A minibinder on the sheet edge of an AsnC/Lrp ligand-binding domain

The starting design was a 91-residue minibinder, modelled with one strand along a sheet edge of its target and helices on either side. The target was a transcription regulator containing an AsnC/Lrp ligand-binding domain. All structures and outcomes here were computed, and no affinity was measured.

Target sequence: MSLVYVLLNTEPSQMESVLNATKEIEGVEEAYMVYGIYDICVKIKTEFPQNLKGIVQKIRSLENVLYTLTLIVVEQPEIQENVKALNY

Starting binder: SEEEELEAAKEILIKEYHPVFAFEFNAAKTIEELEERAKEIKGVKQVAVGGPGKGALNKDSEYNISEEEYEREDKERMEEFDRALNEALSQ

Co-folded model of the target and the binder:
Amino acid sequence: MSLVYVLLNTEPSQMESVLNATKEIEGVEEAYMVYGIYDICVKIKTEFPQNLKGIVQKIRSLENVLYTLTLIVVEQPEIQENVKALNY
Amino acid sequence: SEEEELEAAKEILIKEYHPVFAFEFNAAKTIEELEERAKEIKGVKQVAVGGPGKGALNKDSEYNISEEEYEREDKERMEEFDRALNEALSQ
């Protein structure tokens, strides 16, 4: 299981529209509005890491997304030590 | 109070993890949810890749970049993402 977060800034008036659009993208587990430097956090979990690039590109290409910061979290050793070889 | 305990736990975790995860921790509404989110992030490698999105072409936006700059930046960031992801998966 691969985990990626995409933190977004949006056009101010389009935050809810962007939020809804991200939830429509396959592979997006969770998306929520945040306070601070960024406006939205998008959580992506997939068993198919080869799909991550496409998902991230879709988010970045949304009409009202101004900036993205993508965080890759690739190992979760405490719970999935026995499946570490499967996450190659 | 329960709210005070939650905020204190958030501050501790934000200091222990990469600062950009503050958004994930701040989204938690209970200590139980906070602990679940921290457990998911407990990875060996955390890599950040950032750049302008398509909305940065908007002349009224703070970014207001040219289409050529956007295309160049998007290509570079997605190549950087690919390299970081492939390296992480090959571990």
């Amino acid at each position: 299981m691969s985990l990626v977060y995409v933190l977004l800034n949006t056009e101010p008036s389009q935050m809810e529209s962007v939020l809804n659009a991200t939830k429509e993208i396959e592979g997006v587990e969770e998306a929520y509005m945040v306070y601070g430097i960024y406006d939205i956090c998008v959580k992506i979990k997939t068993e198919f890491p080869q799909n991550l690039k496409g998902i991230v590109q879709k988010i970045r290409s949304l009409e009202n997304v101004l900036y993205t910061l993508t965080l890759i979290v690739v190992e979760q050793p405490e719970i999935q030590e026995n499946v570490k070889a499967l996450n190659y | 109070s329960e709210e005070e305990e939650l905020e204190a736990a958030k501050e501790i975790l934000i200091k222990e993890y990469h600062p950009v995860f503050a958004f994930e921790f701040n989204a938690a509404k209970t200590i139980e949810e906070l602990e679940e989110r921290a457990k998911e992030i407990k990875g060996v490698k955390q890599v950040a890749v950032g750049g302008p999105g398509k909305g940065a072409l908007n002349k009224d936006s703070e970014y207001n970049i040219s289409e050529e700059e956007y295309e160049r930046e998007d290509k570079e960031r997605m190549e950087e993402f690919d390299r970081a992801l492939n390296e992480a998966l090959s571990q």

The backbone of binder Val47, Val49 and Gly51 paired with target Ile72, Thr70 and Thr68, and the following loop continued the hydrogen bonding. On one side, binder Phe21 and Phe23 covered target Tyr5, Leu7, Val34 and Leu71. On the other, the binder's fourth helix laid Met78, Phe81 and Leu85 against a patch including target Leu52, Val56 and Ile72. This design served as the current lead until a candidate surpassed it.

The first candidate, E73D, shortened a fourth-helix glutamate that grazed target Arg60. Predicted affinity was essentially unchanged, and the substitution was not kept. The aspartate formed a salt bridge with that arginine, but such pairs often gain little over contact with water.

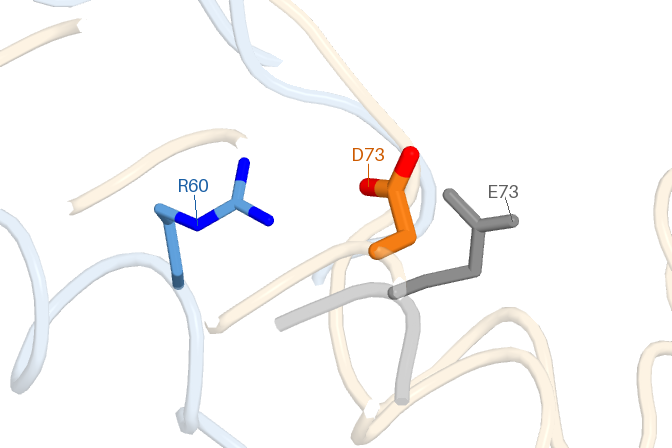
E73D beside target Arg60, with the old side chain in gray, the new in orange and the target in blue. These views use one predicted model apiece and draw its polar contacts as dashes; a bond that most other predictions lack is treated as absent in the text.

In F23E/K45Y/V49W/L85I, binder Phe23 had covered target Leu7 and Val34, and Leu85 had met target Leu52 and Ile72. On the binder strand, Lys45 had made only glancing contact, while Val49 had paired with target Thr70. The candidate was a poorer predicted binder. It could not be placed reliably, leaving its contacts unknown, although a carboxylate on a hydrophobic patch was one plausible liability.

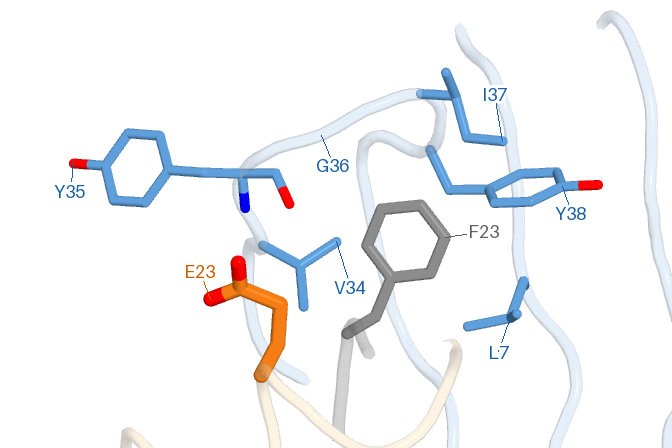
F23E with target Leu7, Val34 and neighbouring residues.

E24L/D74G removed two binder acids. Glu24, on the second helix, had hydrogen-bonded to target Tyr5 and Tyr32 and paired with target Lys43, while Asp74 had paired with target Arg60. The combination was predicted to be harmless but was not adopted. Leucine still lay against target Tyr5, and glycine scarcely reached the arginine, suggesting that neither salt bridge was essential.

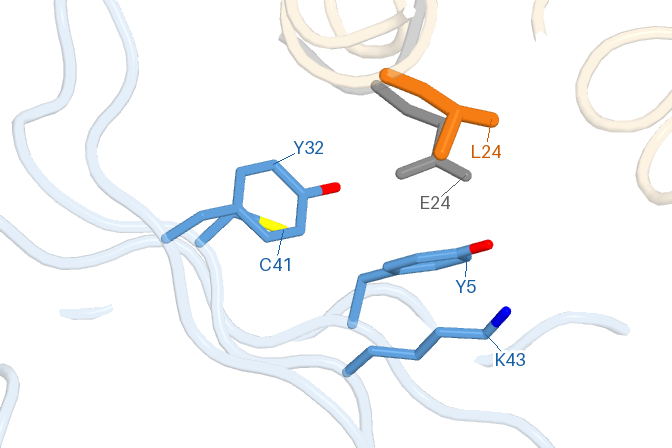
E24L with target Tyr5, Tyr32, Cys41 and Lys43.

G55A added a methyl group in the binder loop, where the glycine backbone had bonded to target Glu63 and Val65. Predicted affinity held steady, and glycine stayed. Alanine touched target Glu11, Asn64, Val65 and Leu66 but kept only the bond to Val65, so added packing may have offset a lost hydrogen bond.

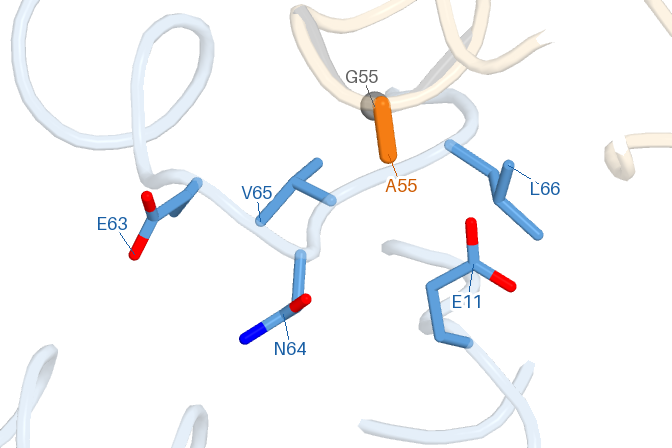
G55A with target Glu11 and Glu63 through Leu66.

E24A/A27M trimmed binder Glu24, the partner of target Tyr5, Tyr32 and Lys43, and enlarged binder Ala27, which rested on the same Tyr32. This pair was also predicted to be harmless, and the current lead stood. The new alanine had no lasting contact, methionine remained on target Tyr32, and binder Glu40 picked up a hydrogen bond to target Tyr5. The polar network around position 24 again appeared replaceable.

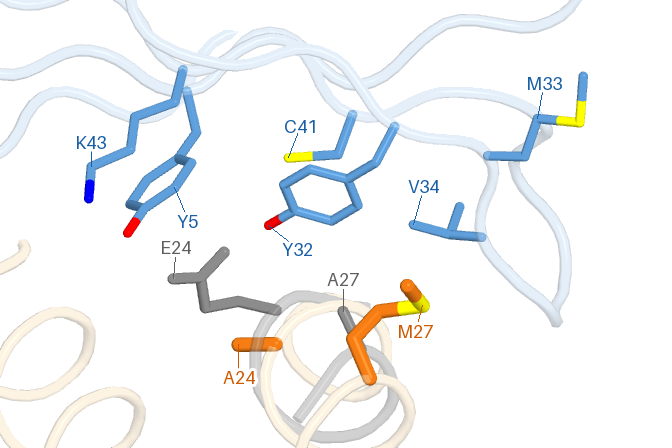
E24A/A27M with target residues including Tyr5, Tyr32 and Lys43.

V49Y/G51I/G53Y/M78F enlarged three binder residues whose backbones paired with target Thr70, Thr68 and Leu66, and replaced the methionine lying on target Lys53, Val56 and Gln57. Predicted affinity decreased, and no dependable arrangement of the complex emerged. Bulk in place of two glycines may have obstructed the close backbone pairing, but no substitution could be blamed individually.

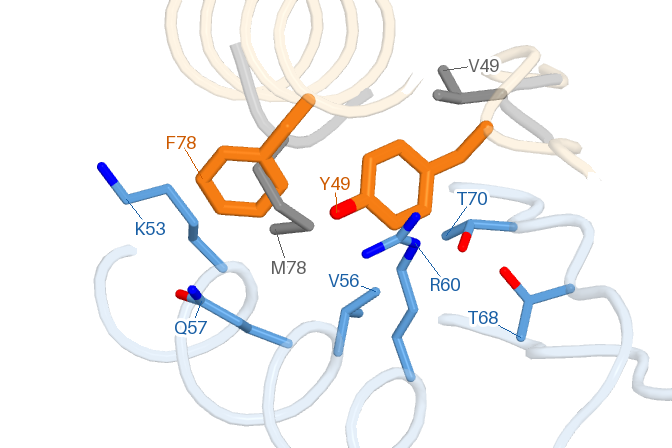
M78F and V49Y with target residues including Lys53, Val56, Gln57 and Thr70.

V44K/G50D/K54H/A84L came next. Binder Val44 had rested on target Glu75, while Gly50 and Ala84 had only skimmed the target's edge strand. Binder Lys54 had made backbone bonds to target Arg60 and Val65 and a salt bridge to target Glu63. This was a better predicted binder and became the current lead. Binder Lys44 formed a salt bridge with target Glu75 and touched Val73, while binder Asp50 hydrogen-bonded to target Tyr67 and contacted Leu69. Histidine preserved the backbone bonds without the salt bridge, and leucine remained peripheral. The added contacts along the strand offered a likely explanation, though the gain belonged to all four substitutions together.

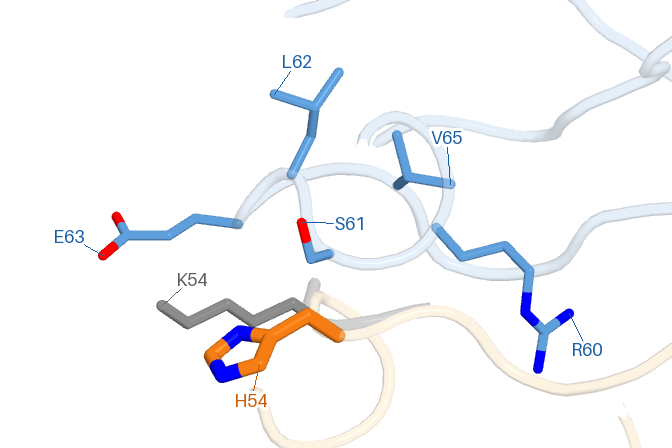
K54H with target Arg60, Ser61, Leu62, Glu63 and Val65.

P52D/L84Y replaced the binder proline that lay against target Tyr67 and bonded through its backbone to target Arg60, along with the leucine brushing target Ile72. Predicted affinity decreased sharply, and the model gave no trustworthy placement. Proline may have held the end of the strand in shape, although the tyrosine could also have contributed to the loss.

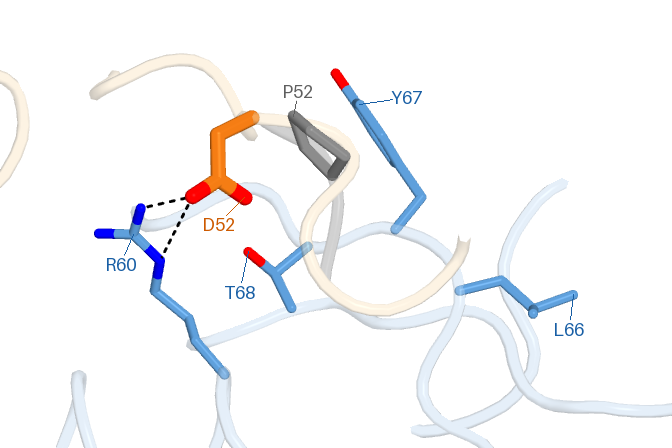
P52D with target Arg60, Leu66, Tyr67 and Thr68.

G55S/Y63G altered the loop glycine bonded to target Glu63 and Val65 and removed the binder ring covering target Leu66 and Tyr67. The pair was predicted to be harmful. Serine kept the bond to target Val65 and traded that to Glu63 for one to Asn64, while binder Gly63 made no stable contact. Since alanine had been tolerated at position 55, the missing ring was the likelier cause.

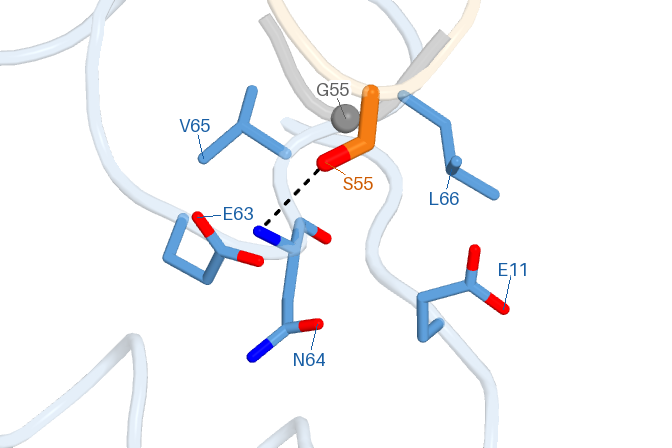
G55S with target Glu11 and Glu63 through Leu66.

F23Y/E24H/N58Y/R77E spanned both flanks. Binder Phe23 had contacted target Leu7, Tyr32 and Val34, and Glu24 had bonded to target Tyr5, Tyr32 and Lys43. Binder Asn58 had bonded to target Glu11, and Arg77 had just reached target Arg60. The result was a poorer predicted binder. Binder Tyr23 retained much of the packing, but His24 held only target Tyr5, and the tyrosine at 58 lost the hydrogen bond. A new salt bridge from binder Glu77 to target Arg60 apparently could not compensate for the other changes.

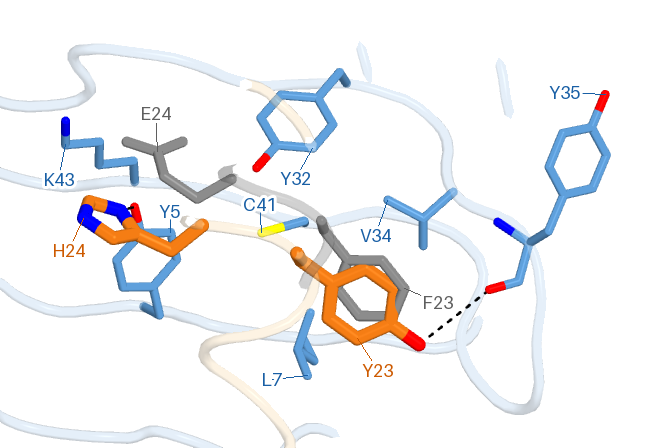
F23Y/E24H with target residues including Tyr5, Leu7, Tyr32 and Lys43.

In K44A/V47L/A48P/Y63A, binder Lys44 had paired with target Glu75 and Val47 with target Ile72. Binder Ala48 had made little contact, while Tyr63 had covered target Leu66 and Tyr67. Predicted affinity decreased. Leucine maintained the backbone pairing and proline touched target Leu71, but the salt bridge and the tyrosine's packing were gone. Both candidates lacking binder Tyr63 had now lost ground, which implicated the ring without isolating it.

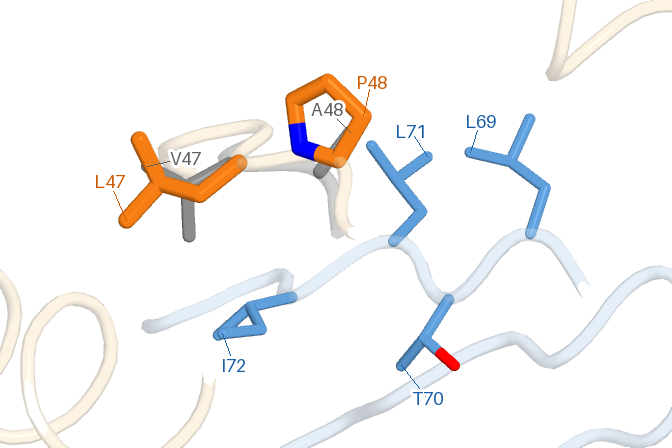
V47L/A48P with target Leu69 through Ile72.

R77Q, made alone, changed the fourth-helix arginine at the fringe of target Arg60. It was predicted to be helpful and joined the current lead. Glutamine lay against target Arg60 and hydrogen-bonded to both it and target Thr68. A neutral amide that can donate and accept hydrogen bonds probably suited this site better than a second positive charge. The earlier glutamate had come with other substitutions and allowed no direct comparison.

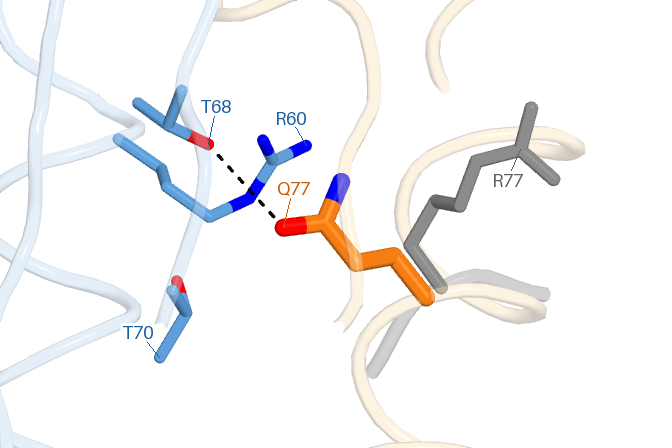
R77Q with target Arg60, Thr68 and Thr70.

F23L/P52Y replaced the binder phenylalanine, by now nestled among target Tyr5, Leu7, Tyr32, Cys41 and Leu71, and the proline beside target Arg60 and Tyr67. This was a far poorer predicted binder. Leucine reached only target Leu7 and Val34, tyrosine reproduced the proline's contacts, and binder Gln77 lost its bond to target Thr68. Reduced coverage of the sheet, loss of proline's rigidity, or both could have been responsible.

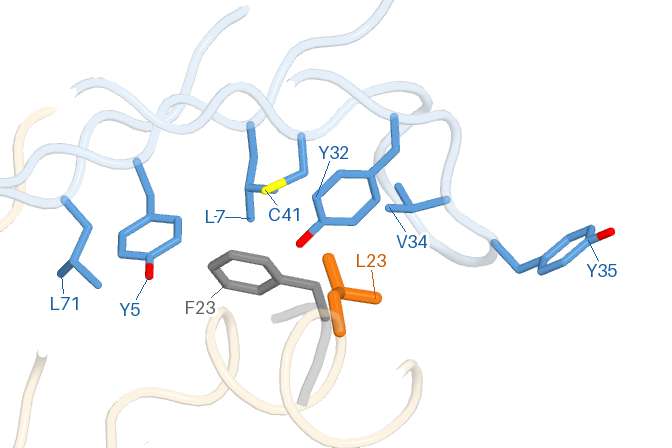
F23L with target residues including Tyr5, Leu7, Tyr32, Val34 and Leu71.

L85V shortened the fourth-helix leucine that spanned target Leu52 and Ile72. Predicted affinity decreased. Valine reached only Leu52, although binder Leu84 now touched target Ile72. Leucine's reach and suitability for a helix probably mattered, consistent with the earlier decline of a candidate carrying isoleucine, another beta-branched residue, here.

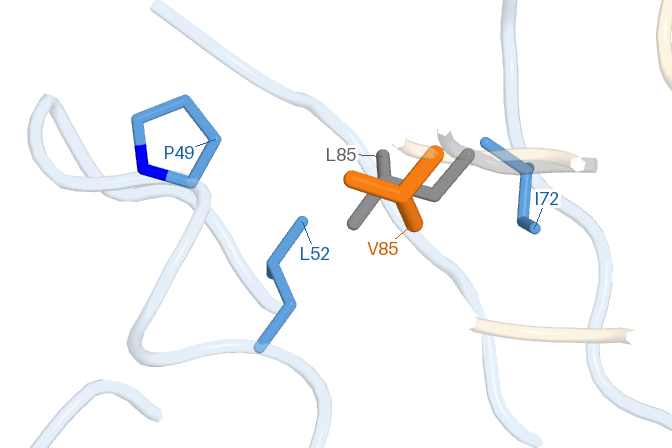
L85V with target Pro49, Leu52 and Ile72.

E33D/Q46E shortened a third-helix glutamate close to target Glu30 and charged a strand glutamine that lightly touched target Leu71, Ile72 and Val73. Predicted affinity increased, and both substitutions entered the current lead. Binder Asp33 had no persistent target contact, while Glu46 settled against target Leu71. Relief of charge repulsion and extra packing were both plausible, and their shares could not be separated.

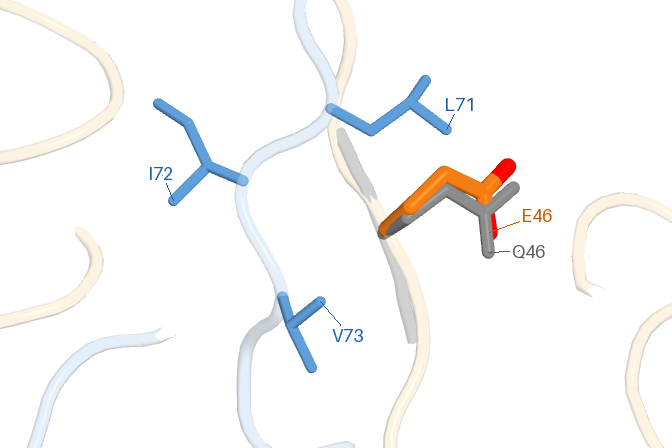
Q46E with target Leu71, Ile72 and Val73.

G55V put a branched side chain at the loop position whose backbone bonded to target Glu63 and Val65. It was predicted to be severely harmful, and glycine was retained. Valine made the same contacts as the tolerated alanine, so these did not explain the difference. Its bulk may have strained the turn and shifted the binder, since distant binder Phe23 lost contact with target Tyr5 and Leu71.

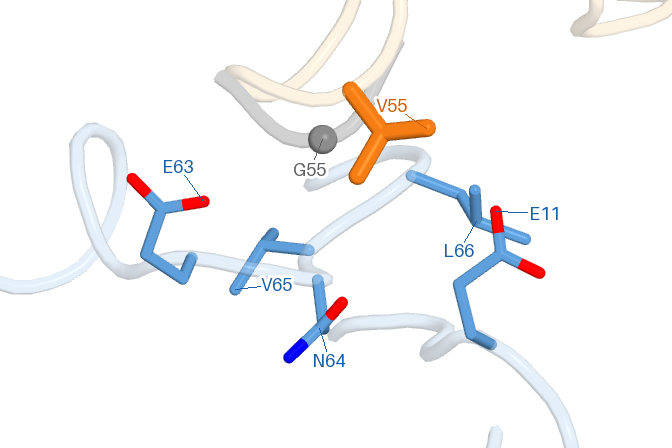
G55V with target Glu11 and Glu63 through Leu66.

The best design overall carried E33D/V44K/Q46E/G50D/K54H/R77Q/A84L. It was a far better predicted binder than the start, with a confidently modelled interface.

Final binder: SEEEELEAAKEILIKEYHPVFAFEFNAAKTIEDLEERAKEIKGKKEVAVDGPGHGALNKDSEYNISEEEYEREDKEQMEEFDRLLNEALSQ

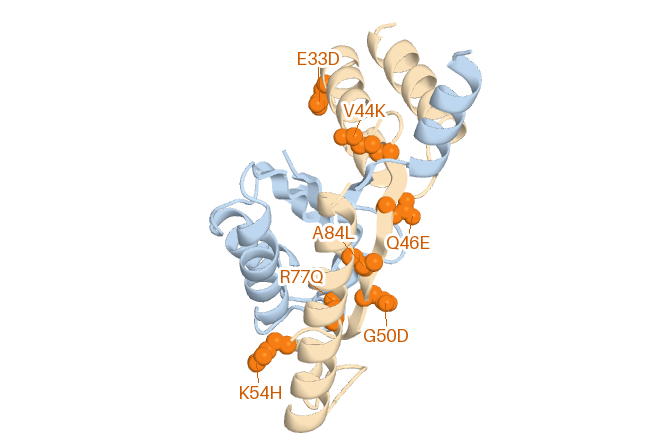
The final complex, with the target pale blue, the binder pale orange and side chains that differ from the start as orange spheres.

Against this target, the predictions favored a binder that extended the sheet through the backbone of positions 45, 47, 49 and 51 and continued into a compact loop. Position 55 accepted glycine or alanine, and every leading design retained binder Gly51, Pro52 and Gly53. Hydrophobic side chains flanked this pairing, with binder Phe23 on the sheet, Tyr63 over target Leu66 and Tyr67, and binder Met78, Phe81 and Leu85 against the target helix. Of these five, only Leu85 was tested alone, and Phe81 was never varied.

Among polar groups, the predictions most clearly favored a neutral amide at binder position 77, between target Arg60 and Thr68. Within combinations, they also favored lysine at 44, acids at 46 and 50, and a shorter acid at 33, clear of target Glu30. Salt bridges from binder positions 24, 73 and 74 seemed to matter little. The predictions argued against valine at 55 or 85 and, less conclusively, against crowding the paired strand, replacing binder Pro52 or Phe23, or stripping the ring from binder Tyr63.